User: The target is cell division protein ZapC from Aliivibrio salmonicida.

Target sequence: MLKPSDTWSWYYDNKAQSLMLDLGMDMVFCVNLSPKVLINSAFDDCKFSVDDASAYQMFVEHISYLPLSEPRKVELALNCVAARRFHKPMLPKSWFFETQGAGYYPEEGEIVSLKNDLGEGHFIIVENYECASMCMLVDMDAFALNPTKYMAFCEPIKVMNDRMAKMQVVNSSYYALVG

Starting nanobody, numbered sequentially along the chain: EVQLVESGGGVVQPGRSLRLSCAASGFYISFFEMHWVRQAPGKGLEWIGYIDFDGDTKYNPSLKSLVTISRDDSTNTLYLQMNSLRAEDTAIYYCAKLADPKGFFRDRKYRSYWGKGTLVTVSS

Structure prediction before any mutation:
Amino acid sequence: MLKPSDTWSWYYDNKAQSLMLDLGMDMVFCVNLSPKVLINSAFDDCKFSVDDASAYQMFVEHISYLPLSEPRKVELALNCVAARRFHKPMLPKSWFFETQGAGYYPEEGEIVSLKNDLGEGHFIIVENYECASMCMLVDMDAFALNPTKYMAFCEPIKVMNDRMAKMQVVNSSYYALVG
Amino acid sequence: EVQLVESGGGVVQPGRSLRLSCAASGFYISFFEMHWVRQAPGKGLEWIGYIDFDGDTKYNPSLKSLVTISRDDSTNTLYLQMNSLRAEDTAIYYCAKLADPKGFFRDRKYRSYWGKGTLVTVSS
């Protein structure tokens, strides 16, 4: 798995209209966030901090068993770190999802289930705000919010925690499926 | 530094198969589209195909039935399997990391990198 180094740094590329992470050795990662959702500090160069590296390691550990290639796991983890650090405050969009109980408090990095009458999706918790959490779709297949609106892999959404259900472990492996 | 080194070329009889290798260093090939391209004597470049970061392959339609691209991430090596070789397959074969402006992993300076090539001669 790709590991952070002290040369990693964030910068905004005006030509690409994208937040980027310089990974060293002339390799860069393009963050999957529109400039419109980025806080002001995302537009200044800054280091990939110790806090960023810690978050990256935590996300990587939680997703390591998912049926994703290593580049896709790195993409997911880095987008989680970027969203955690640079995403503007979000309004919850819980109306797309059924309630699944009360009192659940998901941990950051935990993979949870969200569902509606069109299906079930799997999301990693990027940040928990007590009653709601920012989470990110970890399924490669698009998830239908309604008949005309879909989420893609690595797309963030904020949802009230009472929409979330804990995932089950199957056969001593960590699977995103509940069965 | 990014380096690509092709090997496995040589003189081969028509109808035989040949497997070319491209050893990569300075980056992980699994994070990028990796291409094979060839150039016959006196001709322009001909794209053979690629393998992407998901392991999906695409091929030049004229070569699709004759070639297979694969990679070994543990050795950071790209492969080209060629079957039923003909005289017109005589060429210098290059592996390349081509600039991709739409990938989520990119070259910072939008550069392409090429190996020096390996010569395949199909002689009857």

All structures and binding outcomes here are computed predictions, not measurements.

The first trial is D56N+K58E+S112D, at binder positions with no lasting target contact. What does it do to the interaction?

Reply: It is predicted to loosen it slightly. The new residues also stay clear of ZapC, and although binder Y28 picks up target L2, the contacts don't explain the loss. The start remains the parent sequence, the best so far.

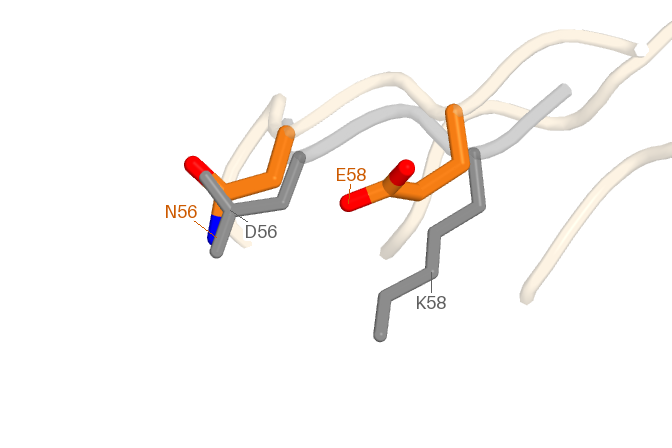
D56N and K58E, with old side chains gray and new ones orange; target residues, blue in other close-ups, are too distant to appear. Here and below, any dashes link polar atoms that lie close in one sampled model; a bond that most other predictions lack is treated as absent in the text.

User: Binder S30 grazes target P71, F53 rests on target P71 and R72, and F104 meets target F29, E75 and the C30 backbone. How does S30E+F53I+F104P change affinity?

Reply: It is predicted to raise it, making this the parent sequence. E30 settles against target P71, I53 adds a backbone hydrogen bond to target S69, and P104 keeps the phenylalanine's contacts. Proline may stiffen CDR3 in its bound shape, but the three replacements cannot be credited separately.

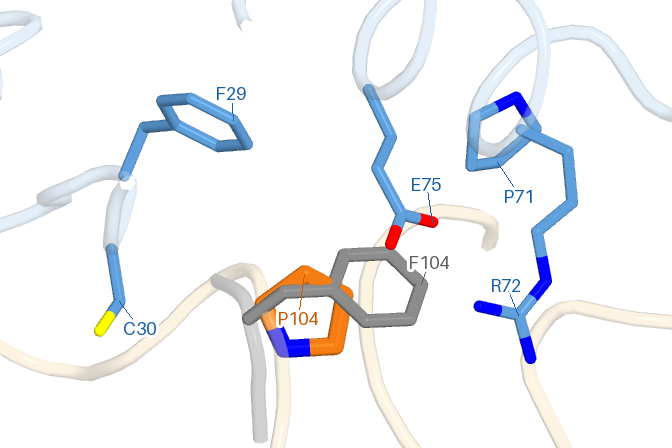
F104P beside target F29, C30, P71, R72 and E75.

User: Binder F31 touches target L2, M27, P71 and V74, while F105 touches target L23, F29, P71, V74 and E75. Is F31M+F105Y worth synthesizing for tighter binding?

Reply: No, it is expected to bind worse. M31 loses target L2 and V74, and binder I53 loses target S69 and R72. Y105 hydrogen-bonds to the target backbone at P71 and E75, which may not repay burying a hydroxyl in a largely hydrophobic patch.

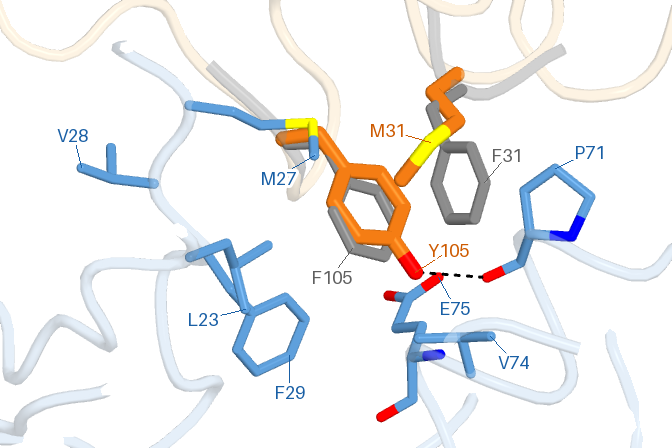
F105Y and F31M among target L23, M27, V28, F29, P71, V74 and E75.

User: Binder Y28 touches target L2. R108 forms a salt bridge with target D22 and contacts Y11, D26 and V28. What does Y28I+R108K do to the interaction?

Reply: It tightens the modelled interaction slightly and becomes the parent sequence. I28 only brushes target L2. K108 gives up target Y11 but keeps the D22 salt bridge and a backbone bond to D26. No new contact accounts for the gain.

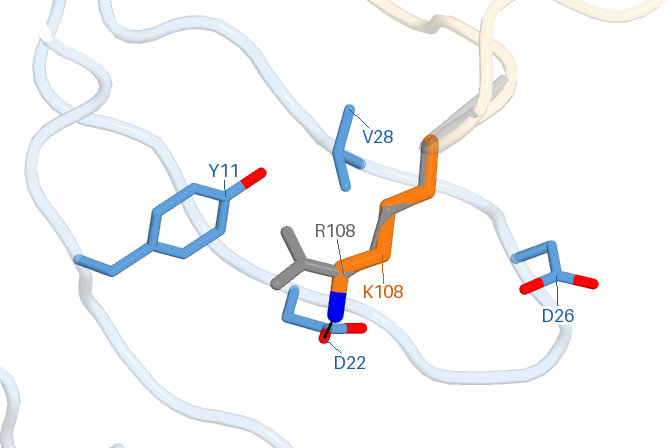
R108K with target Y11, D22, D26 and V28.

User: Binder P104 contacts target F29, C30 and E75, and K108 contacts target D22, D26 and V28. How does reverting both, P104F+K108R, change affinity?

Reply: Predicted affinity falls. F104 adds target N32 and R108 keeps the salt bridge, so the larger side chains seem to fit. Losing proline's rigidity is one possible cause.

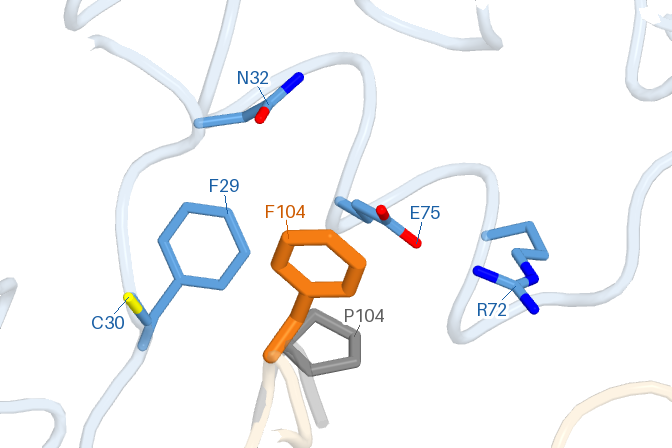
P104F beside target F29, C30, N32, R72 and E75.

User: Binder R106 pairs its backbone with target V28 and leans on C30, while D107 skims target D26. Is R106V+D107A worth making?

Reply: No, predicted binding is weaker. Both positions keep their contacts, but binder K108 loses its backbone bond to target D26 and its packing against D22. The replacements may shift how CDR3 lies along the target strand.

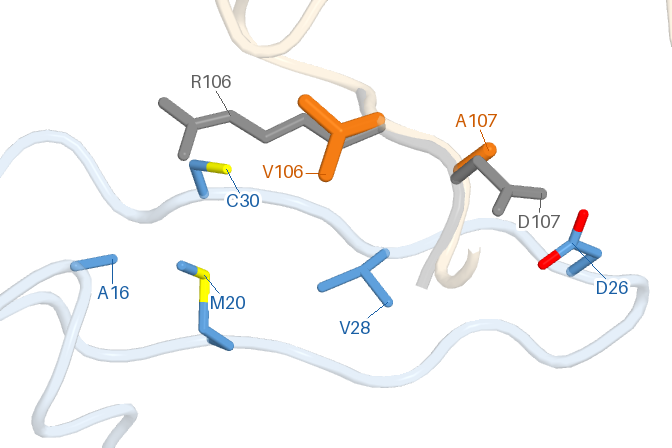
R106V and D107A with target A16, M20, D26, V28 and C30.

User: Binder I53 bonds to target S69 and touches P71 and R72; K108 pairs with target D22 and D26. What does I53F+K108R do to the interaction?

Reply: It loosens it in the prediction. R108 regains target Y11, while F53 lacks the bond to target S69. The ring may suit the start of the target helix less well than isoleucine, though either replacement could be responsible.

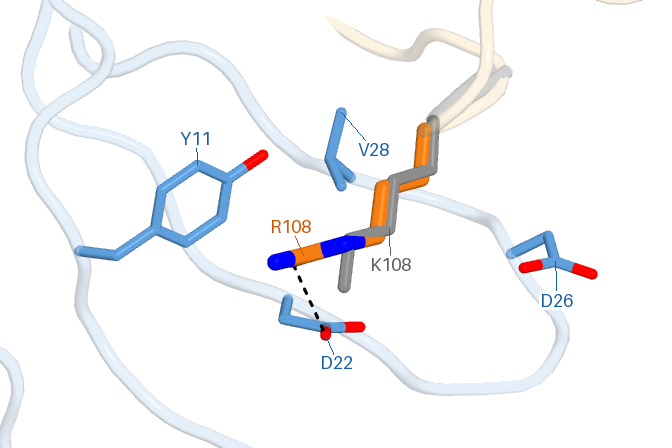
K108R with target Y11, D22, D26 and V28.

User: Binder F105 spans target L23, F29, P71, V74 and E75, and I53 sits at target S69, P71 and R72. How does I53F+F105L change affinity?

Reply: It lowers predicted affinity sharply. L105 reaches only target L23 and F29, F53 loses target S69, and binder P104 loses target F29 and its backbone bond to C30. Leucine seems too small to bridge strands and helix, which probably unsettles the neighboring loop.

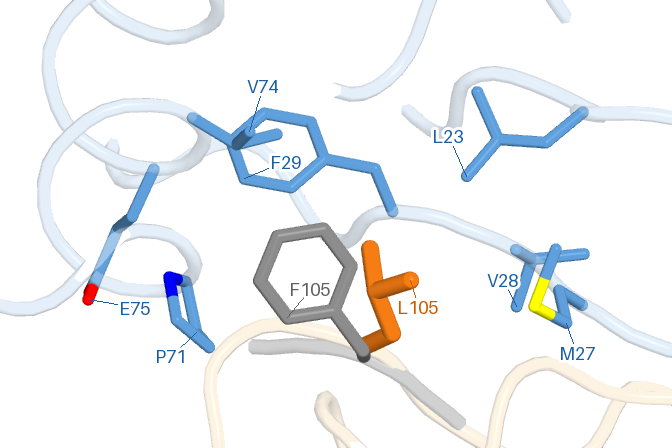
F105L among target L23, M27, V28, F29, P71, V74 and E75.

User: Binder E30 lies against target E70 and P71, and R106 against target V28 and C30. Is E30R+R106L worth synthesizing?

Reply: No, it is predicted to bind worse, despite a new salt bridge from R30 to target E70. L106 keeps the backbone bond to target V28 but leaves C30. Arginine's long side chain may cover that strand better.

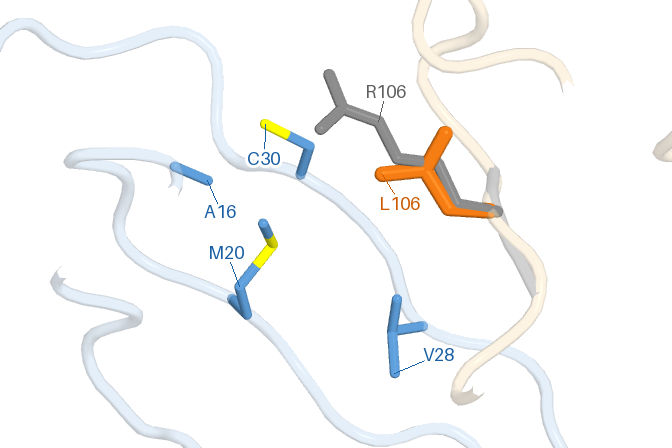
R106L with target A16, M20, V28 and C30.

User: With binder E30 on target E70 and P71, and I53 on target S69, P71 and R72, what does E30Q+I53F do to the interaction?

Reply: The computed interaction loosens. Q30 trades its packing for a hydrogen bond to target E70. F53 keeps the bond to target S69 this time, so losing it cannot explain every setback involving phenylalanine here.

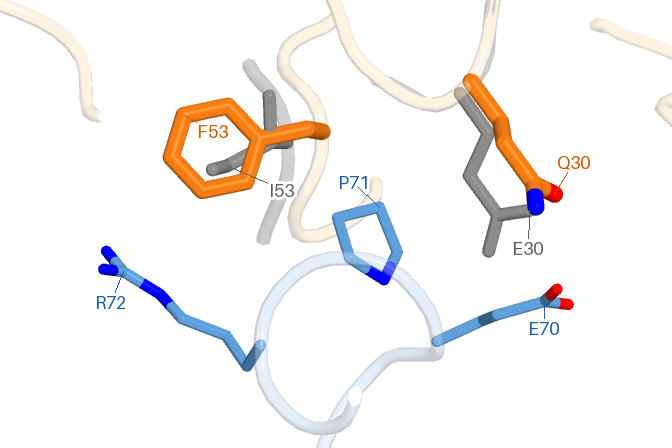
I53F and E30Q beside target E70, P71 and R72.

User: Binder I53 has those same partners, and R106 meets target V28 and C30. How does I53E+R106H change affinity?

Reply: It is expected to lower it. E53 gains a salt bridge with target R72, while H106 shifts its packing from target C30 to V28. The added charge pair may not repay the cost of shedding water, or the change at 106 may outweigh it.

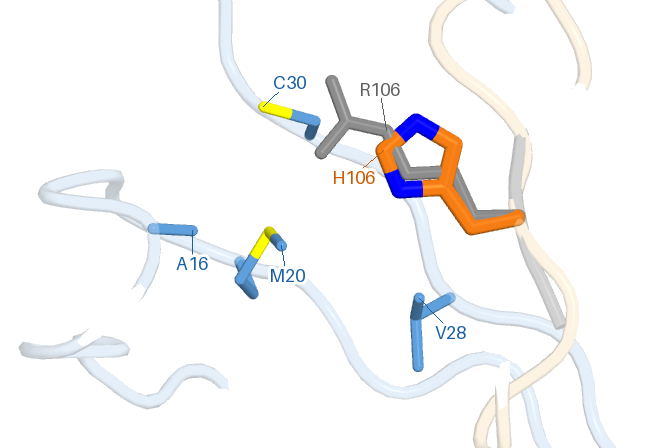
R106H with target A16, M20, V28 and C30.

User: Binder D56 has no lasting contact, and D107 only skims target D26. Is D56N+D107L worth making?

Reply: Likely yes, for a slight predicted gain, and it becomes the parent sequence. N56 stays clear and L107 brushes target D26 and M27. Binder E1, V2 and G26 now reach target D26, though some packing elsewhere is lost. Removing a negative charge near that aspartate may help.

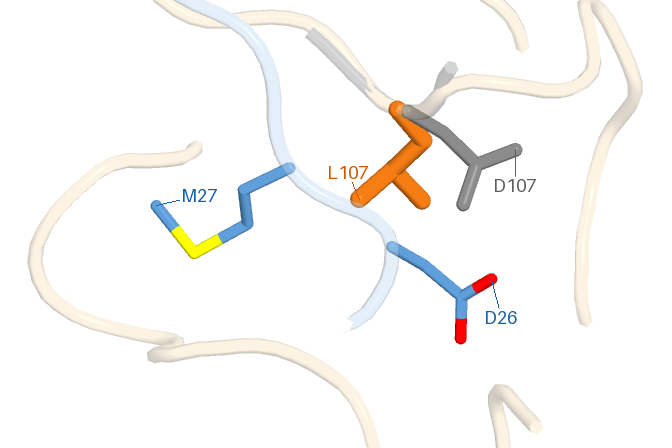
D107L near target D26 and M27.

User: Binder E30 and I53 now both touch target P71, with I53 still bonded to target S69. What does E30Q+I53F do to the interaction in this parent sequence?

Reply: It is predicted to loosen it slightly. Q30 adds target E70 and F53 adds target R72, so the contacts don't explain the decline, but its direction matches the earlier trial of this pair.

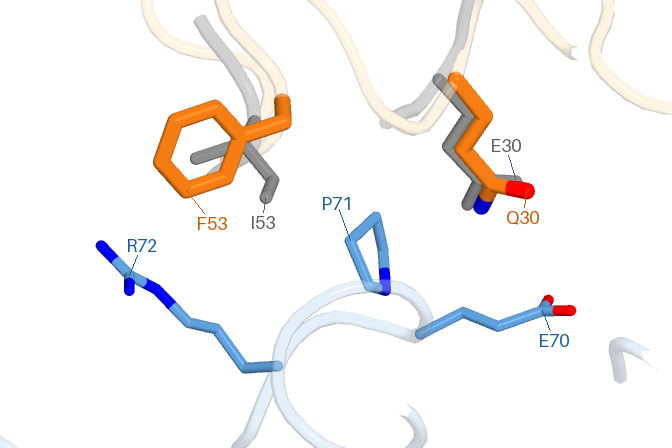
I53F and E30Q with target E70, P71 and R72.

User: Binder I29 is off the interface, P104 meets target F29, C30 and E75, and K108 meets target D22, M25, D26 and V28. How does I29L+P104F+K108R change affinity?

Reply: Predicted affinity is about unchanged, and the parent sequence stays. L29 makes no contact, F104 adds target N32, and R108 loses target V28 but keeps its polar bonds. The earlier penalty for P104F+K108R appears to depend on the surrounding sequence.

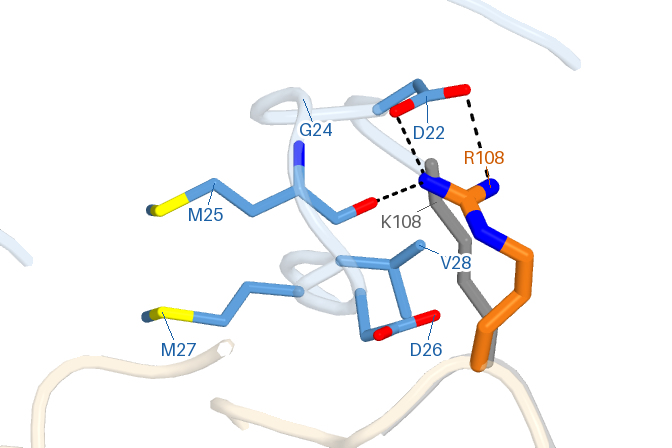
K108R beside target D22 and G24 through V28.

User: Binder E33 and D52 have no stable target partners, and G103 grazes target C30. Is E33A+D52N+G103A worth synthesizing?

Reply: Probably not; modelled binding looks unchanged. The new residues are just as peripheral. Binder E1 and G26 lose their bonds to target D26, suggesting those bonds are dispensable.

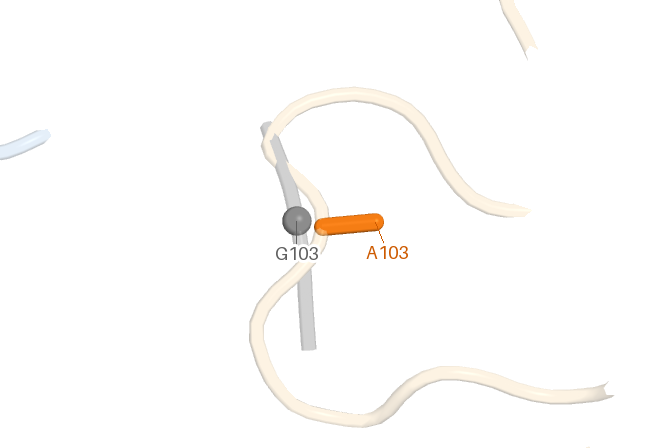
G103A, with no target residue near enough to draw.

User: Binder L107 brushes target D26 and M27, while E33 and S112 sit away from ZapC. What does E33P+L107P+S112D do to the interaction?

Reply: It loosens the predicted interaction. P107 skims target D26 and V28, and the other two stay clear. Target D26 loses binder E1, V2 and G26 and pairs with binder K97 instead. The prolines may distort their loops, although S112D also appeared in an earlier, slightly weaker variant.

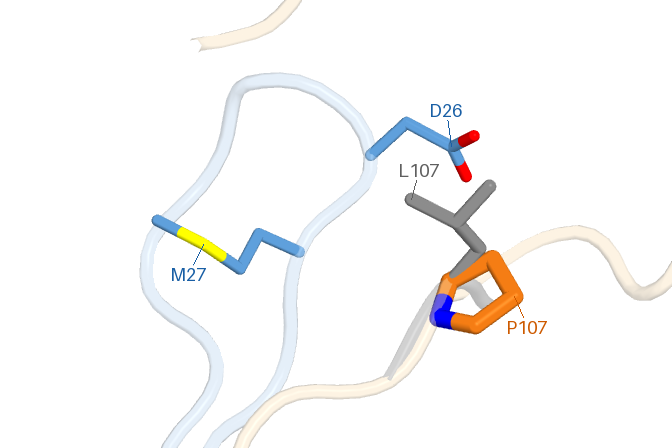
L107P near target D26 and M27.

User: Binder P101 has no lasting contact, P104 meets target F29, C30 and E75, and K108 holds target D22, M25, D26 and V28. How does P101D+P104F+K108R change affinity?

Reply: It leaves computed affinity about the same. D101 stays clear, F104 adds target N32, and R108 lets go of target V28. The backbone bonds and salt bridge at these positions survive, which may be why little changes.

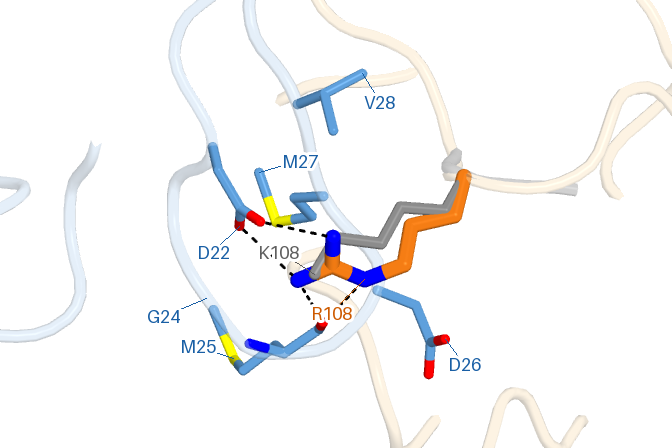
K108R with target D22 and G24 through V28.

User: Binder Y110 also lacks a stable contact, and P104 and K108 have the partners just named. Is P104F+K108R+Y110N worth making?

Reply: Probably not, as predicted binding holds level. F104 and R108 behave as in the previous trial, and N110 stays off the target, suggesting that the tyrosine contributes little.

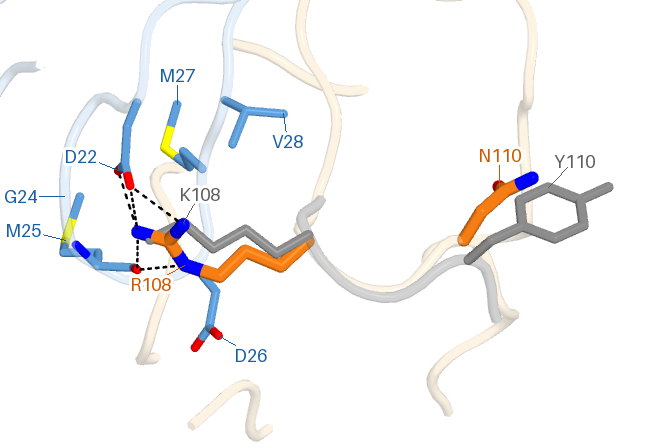
K108R and Y110N with target D22 and G24 through V28.

User: Binder F27 rests on target M27, and R106 on target V28 and C30. What does F27L+R106V do to the interaction?

Reply: It loosens it slightly in the prediction. V106 keeps both partners, but L27 loses target M27, and binder E1, V2 and G26 release target D26. Reduced cover over the methionine may contribute, as may the shorter side chain at 106.

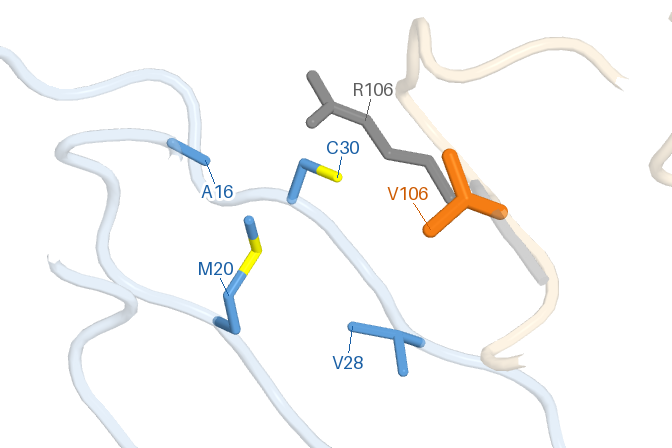
R106V with target A16, M20, V28 and C30.

User: Which design is best overall?

Reply: The one carrying S30E+F53I+F104P, Y28I+R108K and D56N+D107L. It is predicted to bind far better than the start, with a confidently modelled interface.

Its sequence: EVQLVESGGGVVQPGRSLRLSCAASGFIIEFFEMHWVRQAPGKGLEWIGYIDIDGNTKYNPSLKSLVTISRDDSTNTLYLQMNSLRAEDTAIYYCAKLADPKGPFRLKKYRSYWGKGTLVTVSS

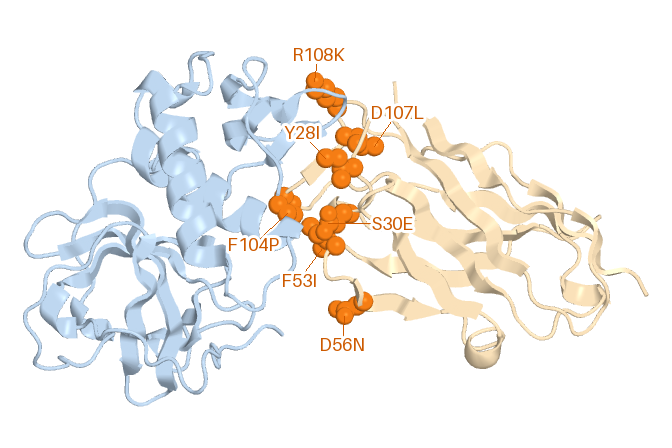
The final complex, with the target pale blue, the binder pale orange and side chains that differ from the start as orange spheres.

User: What does this target want from a binder?

Reply: The predictions favor a CDR3 that runs along a target strand, with binder positions 104, 106 and 108 bonding backbone to backbone with target C30, V28 and D26. Binder F105 links target L23 and F29 to the helix at V74 and E75, while binder F27, F31 and F32 cover target M27 with aromatic rings. Salt bridges flank this patch, from binder D54 to target R72 and from binder K108 to target D22.

They also favor E30, a compact hydrophobic I53, a long R106 and perhaps L107 in the binder. P104 with K108 beats phenylalanine with arginine in one background but only ties in others. Every trial combines replacements, so single-position preferences are inferences.

The predictions argue most strongly against shrinking F105. They also disfavor variants that add a hydroxyl there, replace F31 or R106, restore F53, or put prolines at 33 and 107. Extra salt bridges to target E70 or R72 are not enough to improve predicted binding when R106 is replaced alongside them.